Engineer: The target is a phage tail protein, possibly just one domain of it: MTPYLTRQGDVVDLIAHRELGDARLCTAILDANPGLAAAGAVLPDGLLIMLPDAAPAPTRTTIRLWGRT

The starting design is a 94-residue minibinder: SNYNMDIPIRVERDDNGDIVAYVFMAENVLPDEVKEIVEAAIAKAAALLGGEVDEIIYLGPNDPQPPPPKGLWFFILIEIKGDDVDVTITEYDN

This is the structural model for those sequences.
């Protein structure tokens, strides 16, 4: 597990997306950090959380909406 | 225009089969023109779920984390850096 210090406005789904490469890992972050769900949908600055070392899941299709094919 | 913000959104079906979007940013901090982008992105994800969005829930710092997603769902990221807007939709199946 890897320590991560939150910044004002962090979101668990976004942390999973950016730090772990897979937004599905939001559930693994919540499982590794009891009480994090009650800390808020939008996290405060300075919260120390543990990021799991989960294996990457297969990549799903990403669709870009504005002007790209 | 001169906004600098990242807006994460989760779009899923709830236990009743309703299409619900969770916008992880408080509604009162979103400019009207950004809300139009949010709504358009949500509508696209809802169509990919085979329907129309039934509820849009804006979540701020005082709102609890919504339950983990299950089944087919979409993660939307809207990245606005000045005049550059990037909207991506990623399909997941839990």
């Amino acid at each position: 597990m890897t320590p991560y210090l939150t910044r004002q406005g962090d979101v668990v789904d976004l942390i999973a997306h950016r730090e772990l490469g897979d937004a599905r890992l939001c559930t693994a972050i919540l499982d590794a950090n009891p009480g994090l769900a009650a800390a808020g949908a939008v996290l405060p600055d300075g919260l120390l959380i543990m990021l799991p070392d989960a294996a990457p899941a297969p990549t799903r299709t990403t669709i870009r909406l504005w002007g790209r094919t | 225009s001169n906004y600098n913000m990242d807006i994460p959104i989760r779009v899923e079906r709830d236990d009743n089969g309703d299409i619900v979007a969770y916008v992880f940013m408080a509604e009162n901090v979103l400019p009207d023109e950004v809300k139009e982008i949010v709504e358009a992105a949500i509508a696209k994800a809802a169509a990919l779920l085979g329907g129309e969005v039934d509820e849009i829930i804006y979540l701020g710092p005082n709102d609890p984390q919504p339950p983990p997603p299950k089944g087919l769902w979409f993660f939307i990221l809207i990245e606005i850096k000045g005049d550059d807007v990037d909207v991506t939709i990623t399909e997941y199946d839990n």

How does it sit?

Analyst: All structures and outcomes here are model predictions, not experimental results. The binder's sheet and loops cover the target's helices around D13, L14 and A23, reaching to A41. The binder's fifth strand also pairs with the target strand from T61 to L65.

Engineer: What comes of changing the binder's L to V at position 77, E to W at position 79 and T to Y at position 88?

Analyst: That design is expected to be a weaker binder. The shorter V77 only grazes target L14, W79 gives up the salt bridge to R18, and position 88 shifts from target R64 to T62. Any of these could contribute.

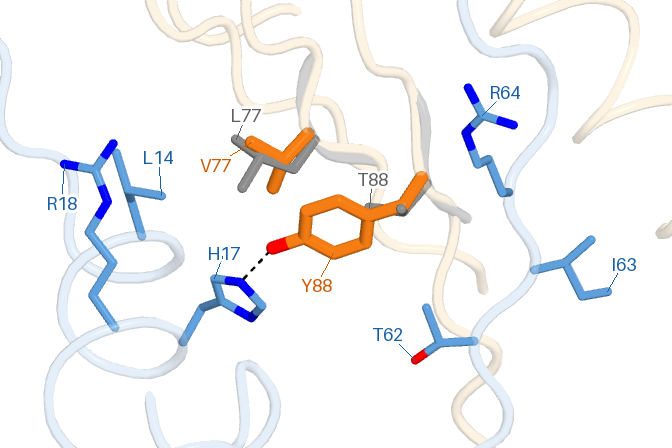
T to Y at position 88 and L to V at position 77 near target L14, T62 and R64, with old side chains gray, new ones orange and target residues blue. Throughout, dashed lines are the polar contacts of just the one model drawn; the text counts only contacts that most of the models share.

Engineer: And L to Y at position 59, P to Q at position 61 and L to Q at position 77?

Analyst: Together they are expected to reduce affinity. Y59 still meets target A41, but Q61 loosens from V42, and Q77 trades nonpolar contact with L14 for a hydrogen bond to H17. The salt bridges to target R18 also disappear.

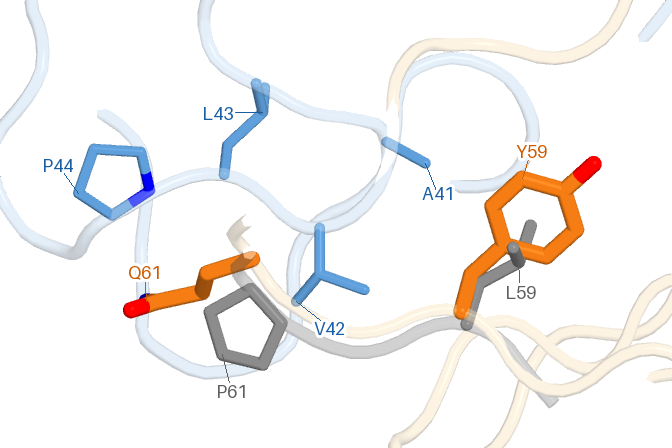
P to Q at position 61 and L to Y at position 59, near target A41 and V42.

Engineer: What about G to R at position 60, D to E at position 63 and I to A at position 89?

Analyst: Weaker binding is expected. R60 finds no stable partner, while E63 and A89 keep their backbone bonds to target A41 and I63. Alanine may cover target L65 less well, though the contacts give no clear cause.

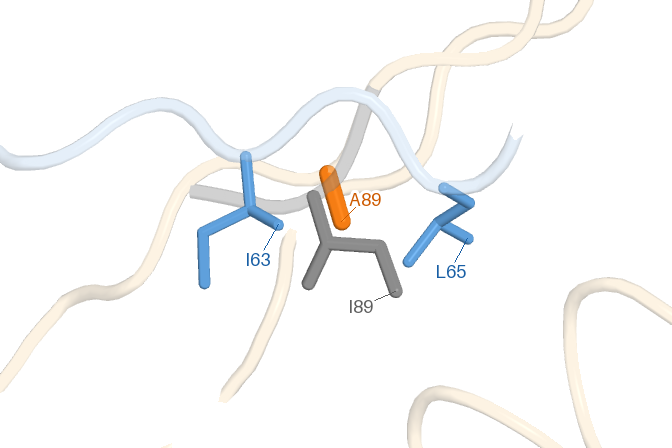
I to A at position 89, beside target I63 and L65.

Engineer: Y to F at position 58, P to L at position 68 and K to D at position 81?

Analyst: Predicted affinity is about the same, so the starting design remains the current lead. L68 extends a loop contact from target T27 to R24 and C26. The other positions lie off the interface.

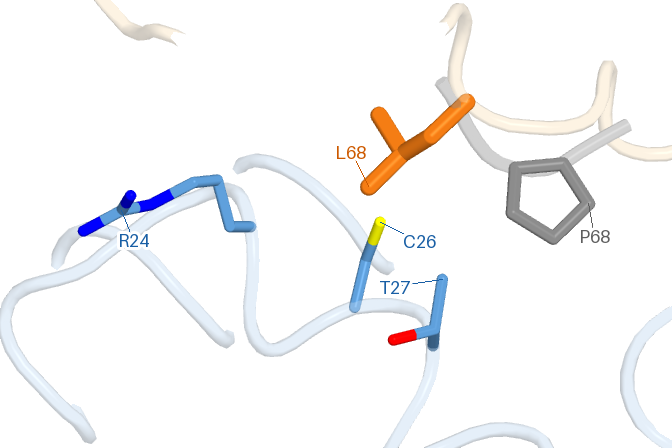
P to L at position 68, with target R24, C26 and T27.

Engineer: Q to Y at position 65?

Analyst: This substitution is expected to enhance affinity and is carried forward. The loop glutamine already touches target L30 and A37. Tyrosine keeps those contacts, adds V12, D13 and A41, and hydrogen-bonds to D13. Its ring probably fills a largely nonpolar patch while its hydroxyl reaches the carboxylate.

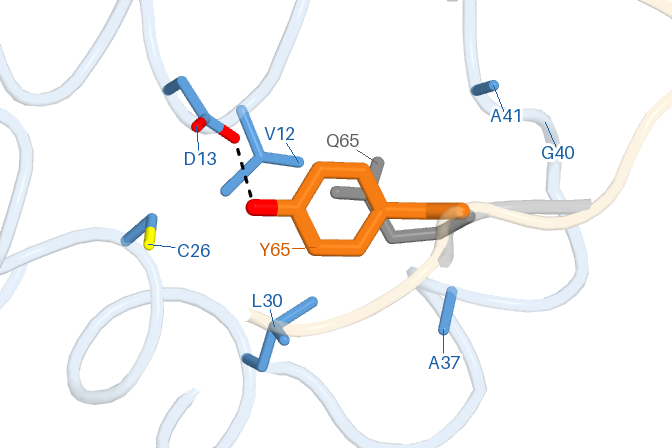
Q to Y at position 65, among target V12, D13, L30 and A37.

Engineer: I to M at position 89?

Analyst: Little change in affinity is expected. Either hydrophobic side chain rests against target L65, and the backbone pairing with I63 holds. The current lead keeps isoleucine.

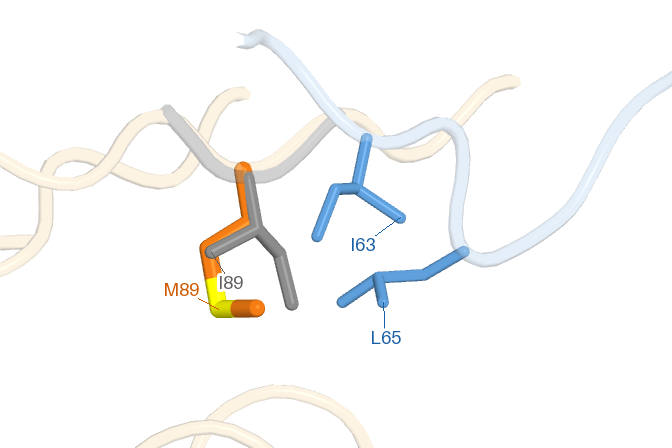
I to M at position 89, beside target I63 and L65.

Engineer: F to Y at position 24?

Analyst: The design is expected to be a weaker binder. This loop ring stays against target V11 and A41 but loses contact with D13, suggesting that the added hydroxyl fits poorly here.

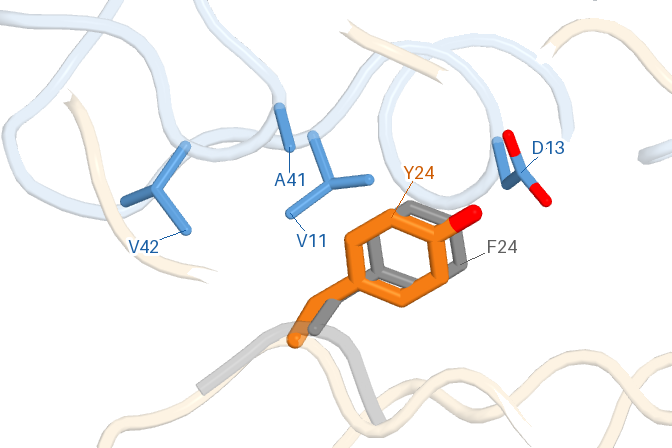
F to Y at position 24, near target V11, D13 and A41.

Engineer: How about F to W at position 75, K to D at position 81 and E to R at position 91?

Analyst: This is expected to be a stronger binder and becomes the current lead. On the fourth strand, W75 retains phenylalanine's contacts with target D13, L14, H17 and A23, and its indole NH adds a hydrogen bond to D13. R91 keeps the backbone bond to target T61, and D81 stays clear. The new bond is a plausible cause, but is not isolated.

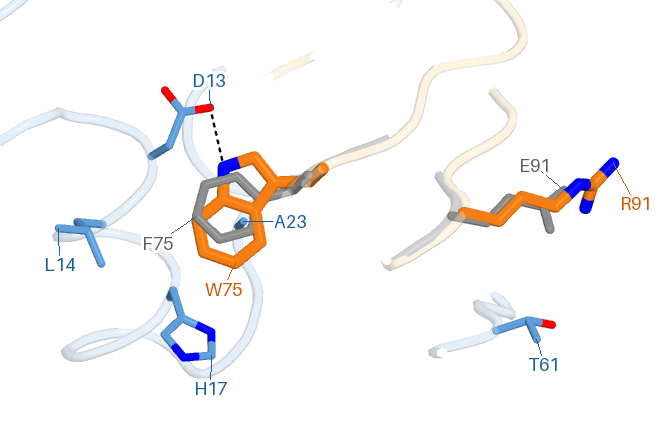
F to W at position 75 and E to R at position 91, with target D13, H17 and T61.

Engineer: Y to E at position 65, W to F at position 75 and R to E at position 91?

Analyst: These are expected to reduce affinity sharply. Positions 65 and 75 lose their hydrogen bonds to target D13, and E65 brings a negative charge close to it, probably causing repulsion. E91 still pairs with target T61.

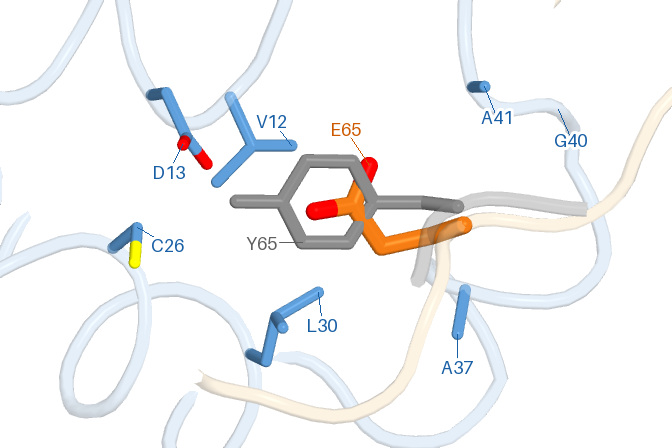
Y to E at position 65, near target D13, L30 and A37.

Engineer: K to E at position 44?

Analyst: Affinity is expected to hold steady, and the current lead stands. Both residues lean from the binder's helix onto target L65, so charge seems to matter little there.

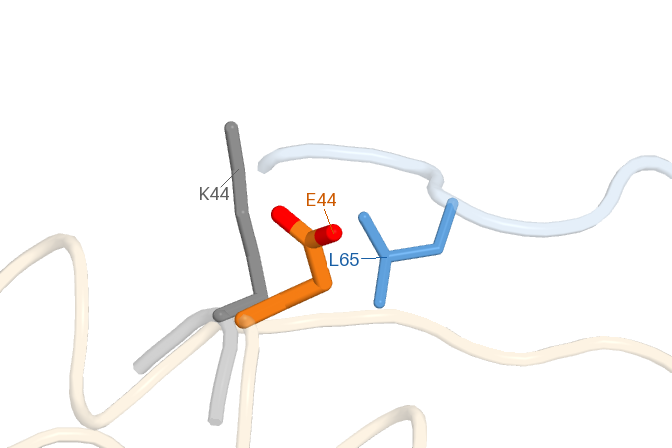
K to E at position 44, beside target L65.

Engineer: And K to E at position 44 with T to I at position 90 and N to Y at position 94?

Analyst: That combination is expected to weaken binding. E44 drifts from target L65 while Y94 settles against R24. I90 lacks the hydroxyl that bonds to target T62 and also leaves R60, which may explain the loss.

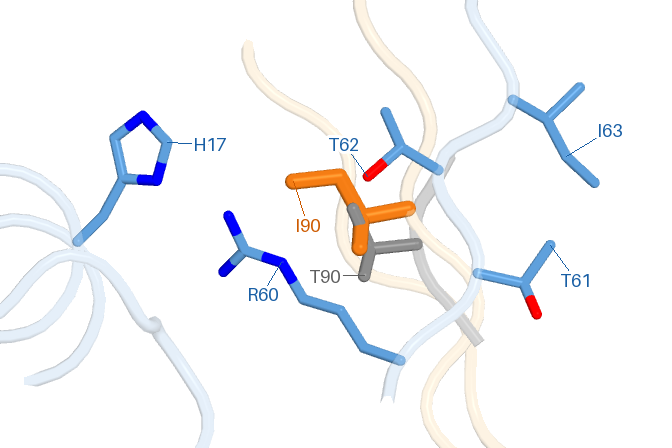
T to I at position 90, near target R60 and T62.

Engineer: Y to Q at position 65?

Analyst: The reversal is expected to reduce affinity. Glutamine keeps the backbone bond to target A37 but loses the V12 contact and the D13 hydrogen bond. That supports tyrosine's value even with W75 present.

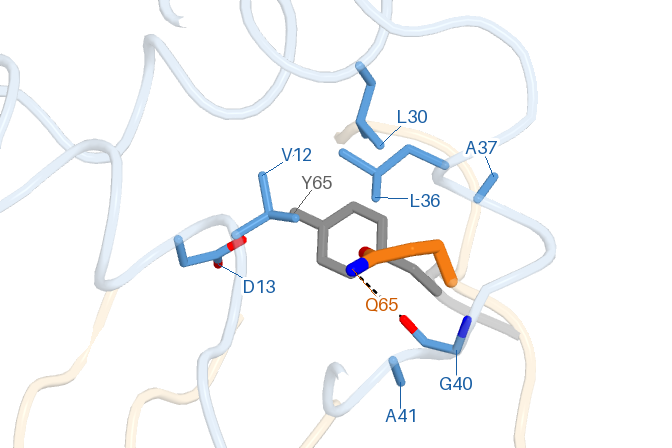
Y to Q at position 65, among target V12, D13 and A37.

Engineer: K to E at position 44, W to F at position 75 and I to V at position 89?

Analyst: A weaker binder is expected. E44 and V89 still touch target L65, but F75 loses the D13 hydrogen bond and the L14 contact. Since E44 alone is neutral, suspicion falls on the smaller side chains at 75 and 89.

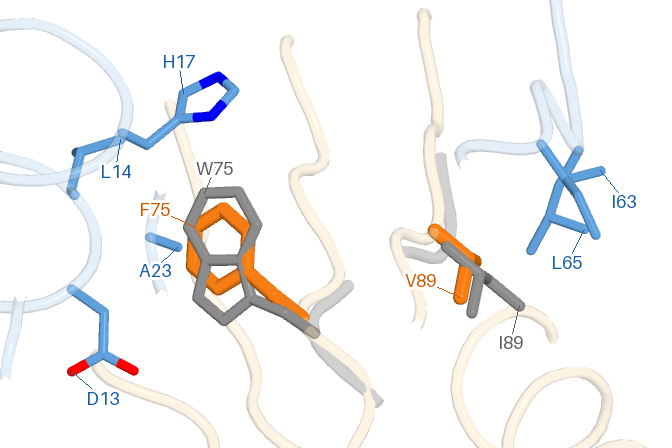
W to F at position 75 and I to V at position 89, with target D13, L14 and L65.

Engineer: P to M at position 64, V to I at position 87 and Y to E at position 92?

Analyst: Affinity is expected to fall. M64 reaches target A37, but I87 loses W66. Binder Y92 lies across target D22, A23, R24 and R60, with hydrogen bonds to D22 and A23. Glutamate forfeits all that and probably repels D22. The bond from W75 to target D13 goes too.

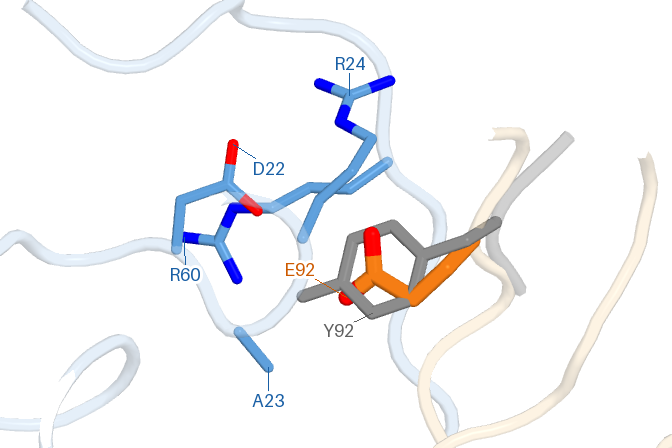
Y to E at position 92, near target D22, A23, R24 and R60.

Engineer: E to F at position 12, K to E at position 44 and P to L at position 68?

Analyst: These are expected to enhance affinity, and all enter the current lead. L68 adds target R24 to proline's C26 and T27 contacts, and Y65 gains a bond to the backbone of target D13. E44 stays on target L65, and position 12 has no lasting contact. Both E44 and L68 appear in earlier neutral designs, so the source of the gain is unclear.

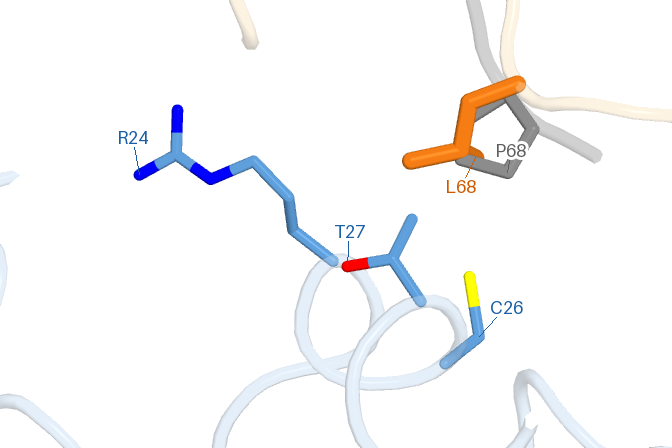
P to L at position 68, against target R24, C26 and T27.

Engineer: Y to R at position 65, V to M at position 87 and T to Y at position 88?

Analyst: This design is expected to be a much weaker binder. R65 forms a salt bridge with target D13 but loses the backbone bond to A37. M87 loses its backbone pairing with target L65, and Y88 leaves R64. Complementary charge apparently cannot offset those losses.

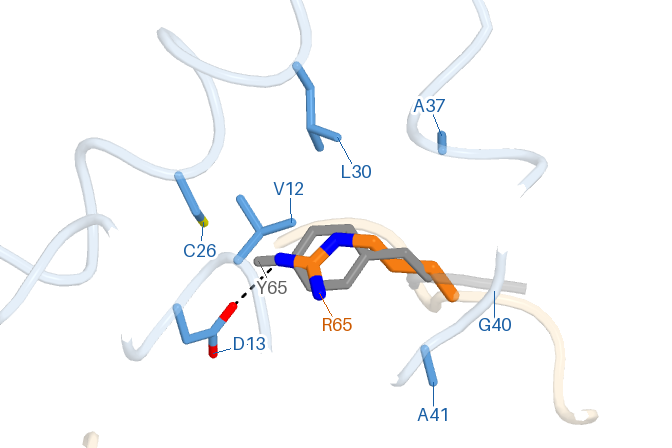
Y to R at position 65, near target D13, L30 and A37.

Engineer: L to Q at position 48?

Analyst: Expected affinity is essentially unchanged, and leucine stays. Glutamine gives up this helix position's contact with target I63, so that contact seems dispensable.

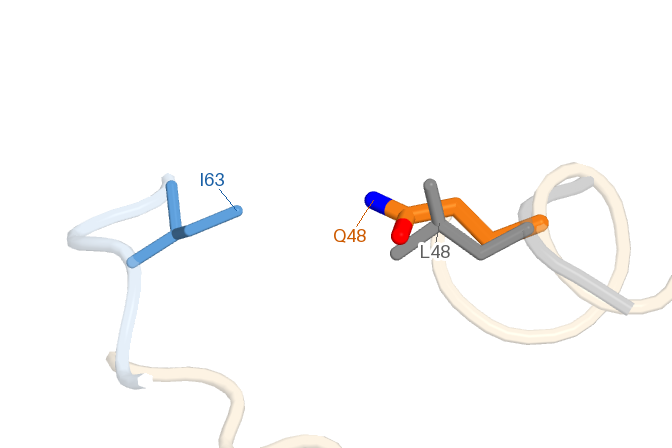
L to Q at position 48, near target I63.

Engineer: F to Y at position 24, L to Y at position 77 and R to E at position 91?

Analyst: They are expected to reduce affinity greatly. The substituted positions keep their partners, although Y65 loses its bond to the target D13 backbone and L68 leaves target R24. Y24 is unfavorable alone, but the contacts do not explain so large a drop.

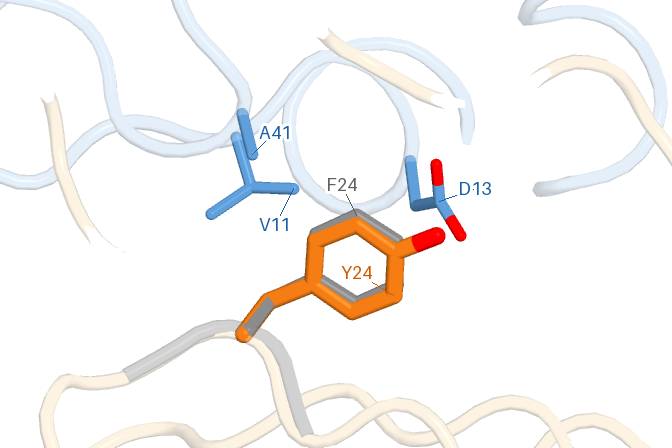
F to Y at position 24, beside target V11, D13 and A41.

Engineer: Which design is best overall?

Analyst: The current lead, carrying F12, E44, Y65, L68, W75, D81 and R91. It has a confidently modelled interface and is expected to be a far stronger binder than the start: SNYNMDIPIRVFRDDNGDIVAYVFMAENVLPDEVKEIVEAAIAEAAALLGGEVDEIIYLGPNDPYPPLPKGLWFWILIEIDGDDVDVTITRYDN

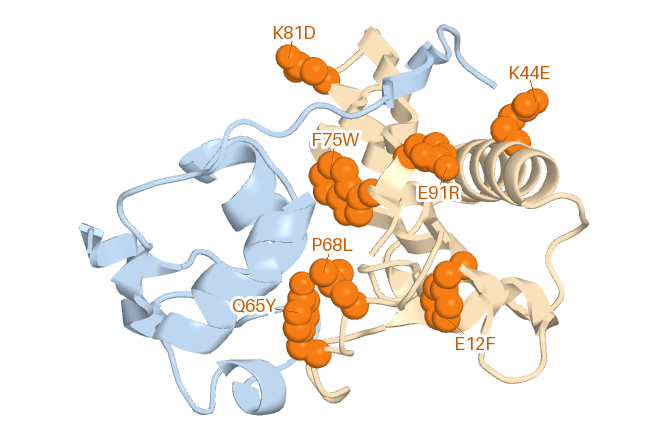
The final complex, with the target pale blue, the binder pale orange and side chains that differ from the start as orange spheres.

Engineer: What does this target want from a binder?

Analyst: The predictions favor aromatic hydrogen-bond donors around target D13: most clearly Y65, and probably W75. They prefer phenylalanine to tyrosine at binder position 24. Evidence from combined substitutions also supports keeping L77 against target L14, the acidic partners of target R18, and a paired fifth strand with V87, T90 and Y92. Position 89 accepts isoleucine or methionine, leucine fits at 68, and positions 44 and 48 tolerate the changes tried. The predictions disfavor designs that put glutamate beside target D13 or D22, or that sacrifice backbone bonds to target A37 and L65.